A patch of hydrophobic side chains mixed with glutamines and lysines poses a chemical problem: a binder must cover the oily parts without stranding polar groups away from water. Here the patch belongs to a thioredoxin family protein from Bacillaceae, and the binder is a nanobody. Every structure and outcome below is computed, and none comes from a laboratory measurement.

Target: MIQEVNQQQLIQRIFKREQAVIFFHTPLCGTCKLANQMLEIALAVFSDQEKPMVLSGNINQMPTTAKQWKVKSVPCLAFLEDGKLVKMLYSFRTVDHIYGEIKKFYK

Starting nanobody: QVQLQESGGGLVQAGGSLRLSCAASGRTSSIDNMGWFRQAPGTEREFVAAIAWIDGGTYYADSVKGRFTISIDKAKNTVYLQMNSLKPEDTAVYYCAAGSVSISRDGGTYWGQGTQVTVSS

The two are predicted to dock like this:
Amino acid sequence: MIQEVNQQQLIQRIFKREQAVIFFHTPLCGTCKLANQMLEIALAVFSDQEKPMVLSGNINQMPTTAKQWKVKSVPCLAFLEDGKLVKMLYSFRTVDHIYGEIKKFYK
Amino acid sequence: QVQLQESGGGLVQAGGSLRLSCAASGRTSSIDNMGWFRQAPGTEREFVAAIAWIDGGTYYADSVKGRFTISIDKAKNTVYLQMNSLKPEDTAVYYCAAGSVSISRDGGTYWGQGTQVTVSS
């Protein structure tokens, strides 16, 4: 359900004006682990026909994106529309909140 | 609006070199990335190379890595593609692309008109 991307793959998706939600993380990040678990639970609510495009990226391997999007910290969710960053979410709060944000974005 | 003007295409023999240029004009302060795509007849437009304004990071398709070099002159808002060791399969229309990654009124990806590169054997 979540596809890993690297820096080159993300730049290509930006040029192609794609829509996506991107989960940024780093290795050995306990809060990222919890956030990933919450995200996976939220995504399990969607049917296969509703399946949103959700990507995952190790921000340490994506320095260009970190600078361009001014990523302050991980974990975070980035919302990409027409190849542009439209929202950055640093507070995951609850599974219901994450689900609602993703559902609203893909409607 | 951003306008892109490509130049440097042409006919070259295999093993030869060409240098493409792409000058950006208009509202260029919103450009975050520039790059090159190419399209041969009957195929999808394929990624060739990209460069990011903020850090000069460069990215290449596997098929051109080691042969092509993308570079930038920020003062002129111009990107270059140096193409060495050209092969017949490099024959395509080459398109310059410029994109913004931030929210703007008219953001997105801008494309040039394309310049033909033909590599003969």

Numbering runs sequentially along each chain, without an antibody scheme, and swaps always alter the binder. At the start, its three CDR loops and some framework residues meet the target's helices, notably at Phe15 and Gln68, while CDR3 also reaches the strand at Leu85. Each mutant is built on the current lead, the best design so far, and compared with it.

Do N33S and S102N make this a better binder? Prediction: no, a far worse one. Asn33 in CDR1 lies against the target's Phe15 and hydrogen-bonds to its Gln68, while Ser102 in CDR3 only brushes the strand. Serine may be too short to do asparagine's job, but the mutant has no reliable modelled placement, and either swap could be responsible.

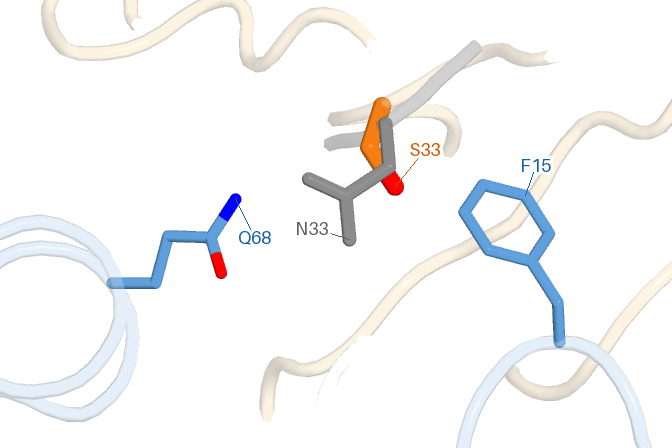
N33S near the target's Phe15 and Gln68, with the old side chain gray, the new one orange and target residues blue. Only one of the repeated predictions is pictured each time, with dashes for its possible hydrogen bonds; the text counts only contacts that most of the models share.

Does T109V bring about stronger binding? Prediction: yes, much stronger, and this becomes the current lead. Thr109 in CDR3 hydrogen-bonds to the backbone of the target's Phe15. Valine gives up that bond, still rests against Phe15 and Arg17, and gains a backbone hydrogen bond to Arg17. Trading a hydroxyl for a methyl probably suits the aromatic neighbour. The binder's Val101 also shifts from the target's Ile14 and Gln68 toward Leu85.

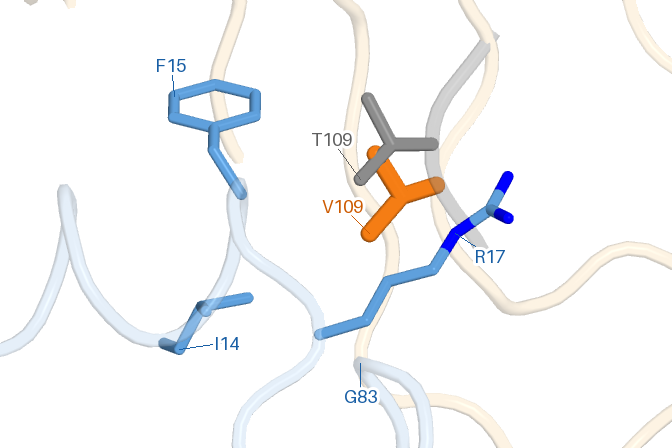
T109V beside the target's Ile14, Phe15 and Arg17.

Should you expect the I103D, V109Q mutant to bind better or worse? Prediction: worse. In CDR3, Asp103 still touches the target's Val86, but puts a charge against a hydrocarbon side chain. Gln109 reaches the target's Ile14 and Arg17 while losing Phe15 and the backbone bond. Both swaps add polarity, and either could be costly.

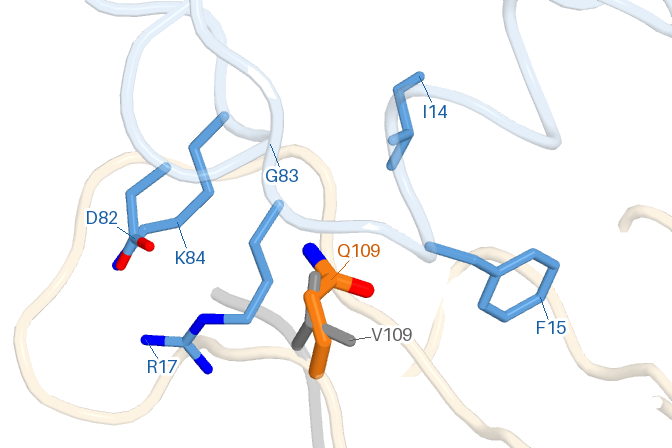
V109Q among the target's Ile14, Phe15, Arg17 and Gly83.

Is the I103P mutant worse at binding? Prediction: no, about equivalent, and the current lead stays. Proline gives up isoleucine's contact with the target's Val86 and only skims Lys84 and Leu85, so that contact appears dispensable.

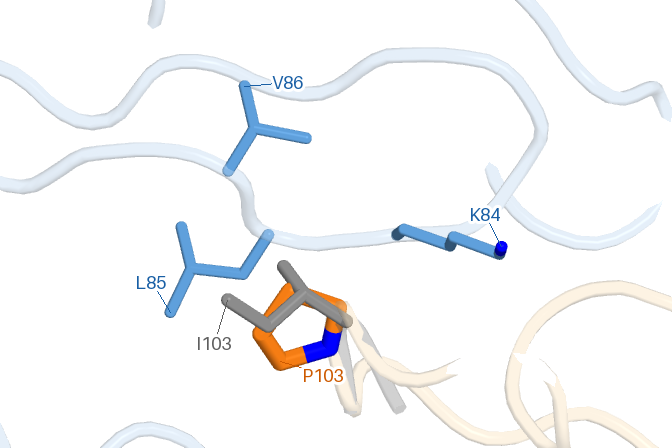
I103P by the target's Lys84, Leu85 and Val86.

Would A98V with V109I be a gain or a loss? Prediction: neither, so they are not kept. CDR3 position 98 grazes the target's Phe15 with either side chain. Ile109 preserves valine's interactions and adds the target's Ile14 and Gly83, yet the extra contact brings the pair no evident benefit.

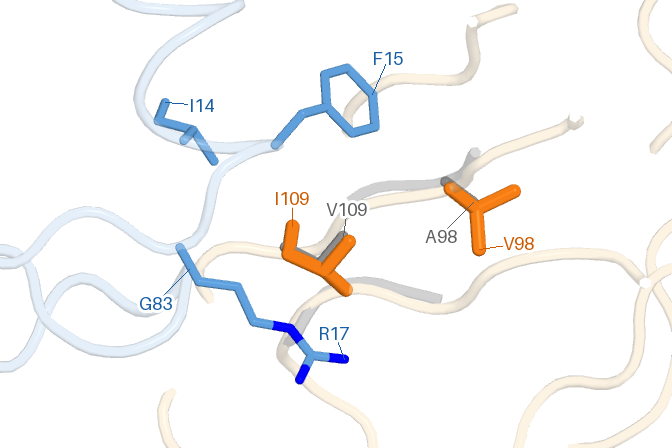
V109I and A98V near the target's Ile14, Phe15, Arg17 and Gly83.

Is G35L likely to gain or lose affinity? Prediction: likely to lose a great deal. Gly35 in CDR1 sits at the edge of contact with the target's Phe15, and with leucine no dependable complex emerges. The lack of a side chain probably leaves room that the ring needs.

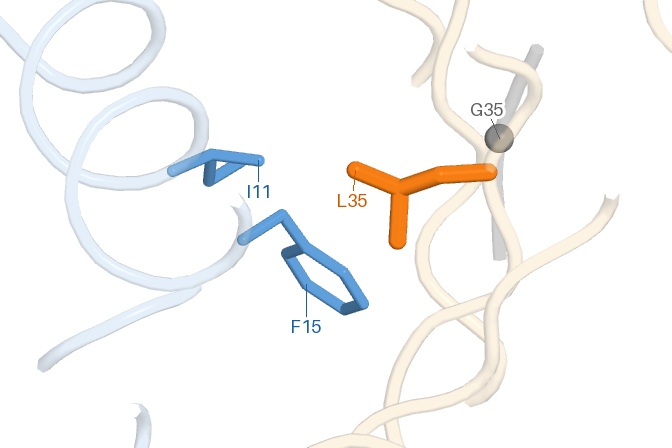
G35L near the target's Ile11 and Phe15.

Does S104G improve the binder? Prediction: no, it worsens it. Ser104 in CDR3 lightly touches the target's Lys84, whereas glycine makes no lasting contact, although the binder's Ile103 gains the target's Leu85. Such small changes explain little; glycine may loosen the loop.

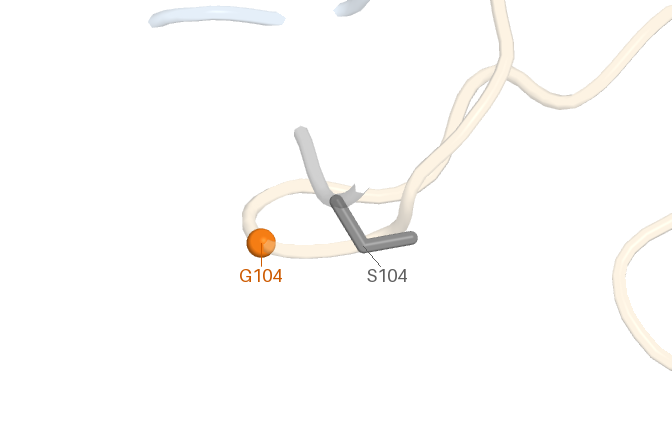
S104G, with the old binder laid onto the new pose and no target residue close enough to draw.

Do S102E and G108W strengthen binding? Prediction: no, it weakens sharply. Both original CDR3 residues hover by the target's Lys84, with Gly108 also near Asp82 and Gly83. The mutant has no trustworthy pose, so crowding by tryptophan is only a guess, and glutamate could equally be responsible.

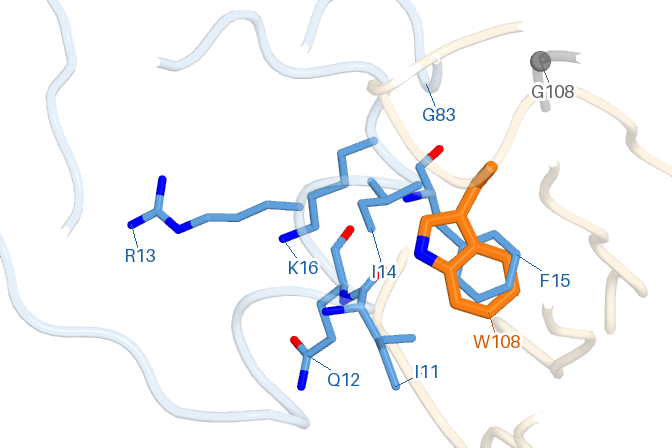
G108W laid onto the earlier design's pose, near the target's Ile14, Phe15 and Gly83.

Does the G107D mutant bind better or worse? Prediction: far worse. Gly107 in CDR3 scarcely meets the target's Lys84. Aspartate gains a backbone hydrogen bond to it, but the binder's Val101 loses its packing against the target's Leu85. The loop may need glycine's small size or unusual backbone freedom here.

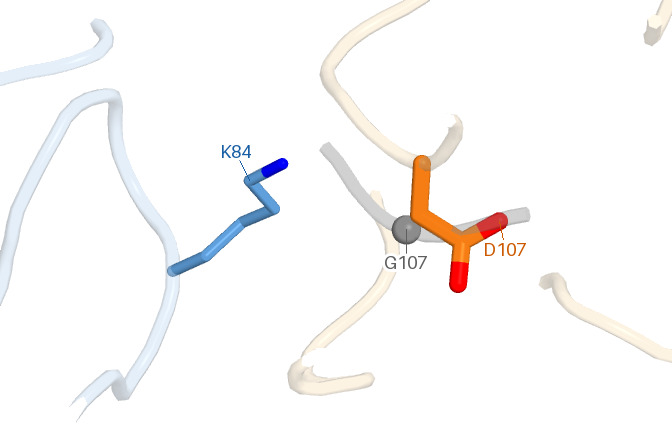
G107D beside the target's Lys84.

Is the W53R, D55E mutant the poorer binder? Prediction: no, it is better, and becomes the current lead. CDR2 position 53 makes no consistent target contact before or after. Asp55 hydrogen-bonds to the target's Thr64 and forms a salt bridge with Lys67; the longer Glu55 instead lies along Lys67, which the binder's Ile54 leaves, and hydrogen-bonds to Gln68. That reach may help, but neither swap is tested alone.

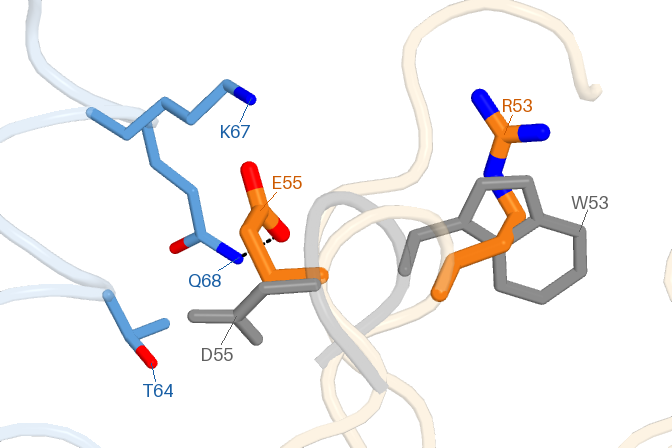
D55E and W53R near the target's Thr64, Lys67 and Gln68.

Would Y59H be a gain or a loss? Prediction: a large loss. Tyr59 in CDR2 covers the target's Gln7, Gln8 and Ile11 and hydrogen-bonds to Thr64. Histidine keeps the bond but loses Gln8. Farther away, the binder's Asp32 loses packing with the target's Gln68, and its Val101 detaches from Leu85. A smaller, more polar ring seems to seat the whole binder less well.

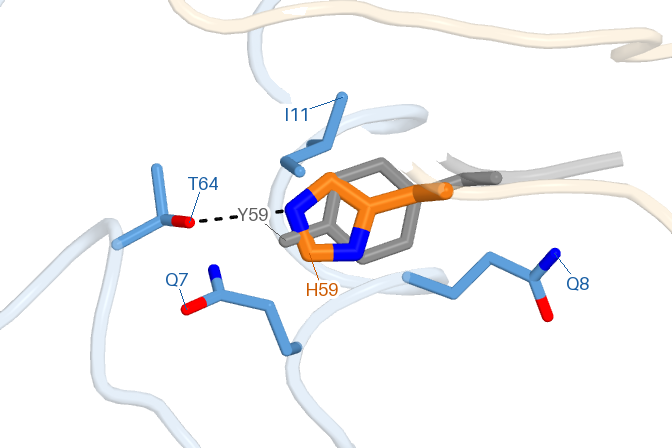
Y59H against the target's Gln7, Gln8, Ile11 and Thr64.

Is the Y59W, G99A mutant likely to gain or lose affinity? Prediction: likely to gain, and it takes over as the current lead. Trp59 forfeits the hydrogen bond but spreads across the target's Gln7, Gln8, Ile11 and Thr64. In CDR3, Ala99 sets a methyl against the target's Phe15, which glycine only approached. Both plausibly bury more surface, so the credit belongs to the pair.

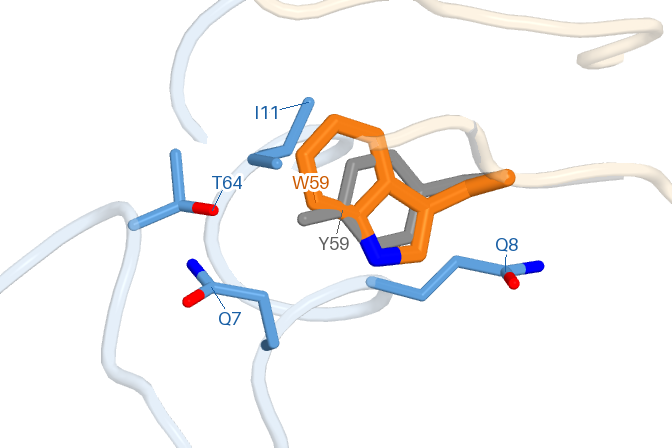
Y59W against the target's Gln7, Gln8, Ile11 and Thr64.

Does E55H make a better binder? Prediction: no, a worse one. Histidine stays against the target's Lys67 but loses glutamate's packing and hydrogen bond with Gln68, and the binder's Ser104 loses a backbone bond to the target's Lys84. An acid probably suits this spot between a lysine and an amide better.

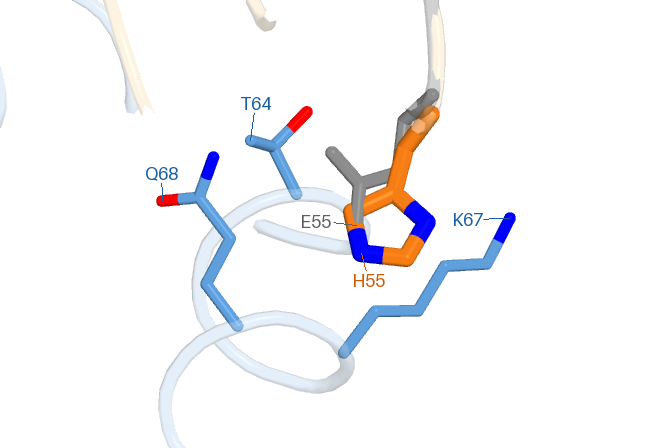
E55H near the target's Thr64, Lys67 and Gln68.

Do W59T and S100Q bring stronger binding? Prediction: no, much weaker. Of the target surface that tryptophan covers, threonine retains only Gln8. CDR3 position 100 remains on the fringe of the target's Gly83 and Lys84. Losing the broad ring is the likelier cause, in keeping with Y59H, though glutamine may contribute.

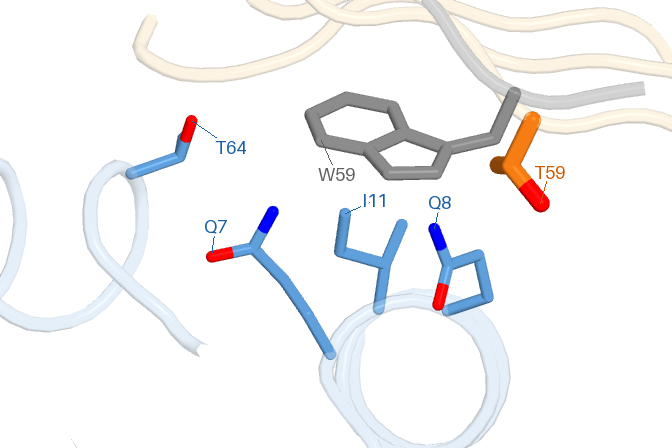
W59T by the target's Gln7, Gln8, Ile11 and Thr64.

Should the V101L, G107W mutant bind better or worse? Prediction: far worse. Val101 nestles against the target's Trp69 and Leu85 and pairs backbones with Leu85; leucine loses all this and touches Gln68 instead. Trp107 leans on the target's Lys84, while the binder's Asp32 and Tyr60 lose backbone bonds. Either enlargement could displace CDR3.

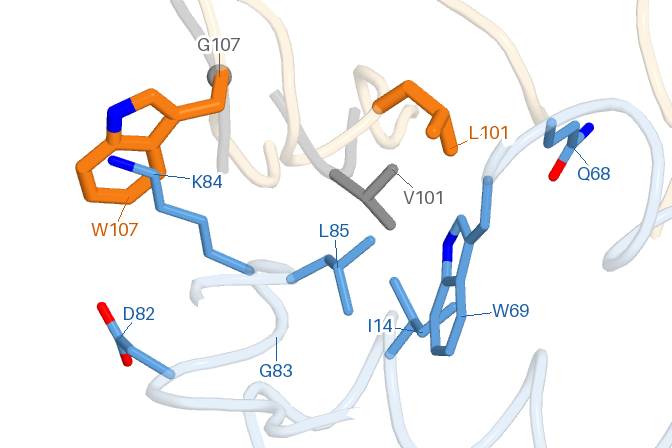
V101L and G107W near the target's Gln68, Trp69, Lys84 and Leu85.

Is the A97L, I103F mutant worse at binding? Prediction: yes, far worse. In CDR3, Leu97 meets the target's Phe15 as alanine does, and Phe103 extends from the target's Val86 to Leu85 and Lys87. These added contacts do not explain the drop, though leucine might crowd Phe15.

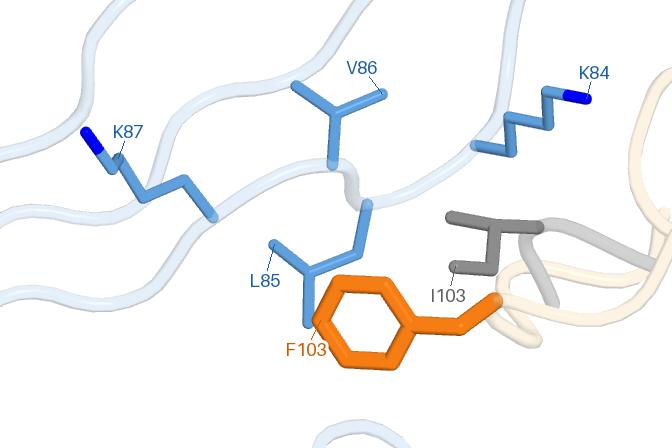
I103F along the target's Lys84, Leu85, Val86 and Lys87.

The best design overall carries W53R, D55E, Y59W, G99A and T109V. It is predicted to bind far better than the start, with a confidently modelled interface.

Final nanobody: QVQLQESGGGLVQAGGSLRLSCAASGRTSSIDNMGWFRQAPGTEREFVAAIARIEGGTWYADSVKGRFTISIDKAKNTVYLQMNSLKPEDTAVYYCAAASVSISRDGGVYWGQGTQVTVSS

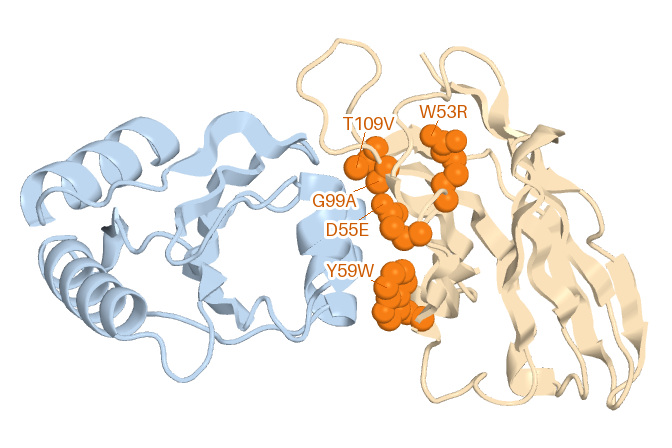
The whole final complex, target pale blue and binder pale orange, with side chains that differ from the start as orange spheres.

The predictions favor a close-fitting, largely nonpolar cradle for the target's Phe15, built from the binder's Asn33, Phe37, Ala97, Ala99 and valine or perhaps isoleucine at 109, with Gly35 apparently leaving room. Over the target's Gln7, Gln8, Ile11 and Thr64, they favor a large aromatic at binder position 59, flanked by the unvaried Phe47 and Tyr60. The target's Lys67 and Gln68 appear to want polar partners, supplied by Glu55, Asn33 and the backbone of Asp32. Its Trp69 and Leu85 suit the compact Val101, which also bonds to the strand's backbone.

In the binder, the predictions argue against leucine at 35, histidine at 55, a smaller side chain at 59, glycine at 104 and replacing Gly107. Added bulk at 97, 101 or 108 is suspect, though seen only in paired swaps. On this target, extra contacts alone are a poor guide to predicted binding.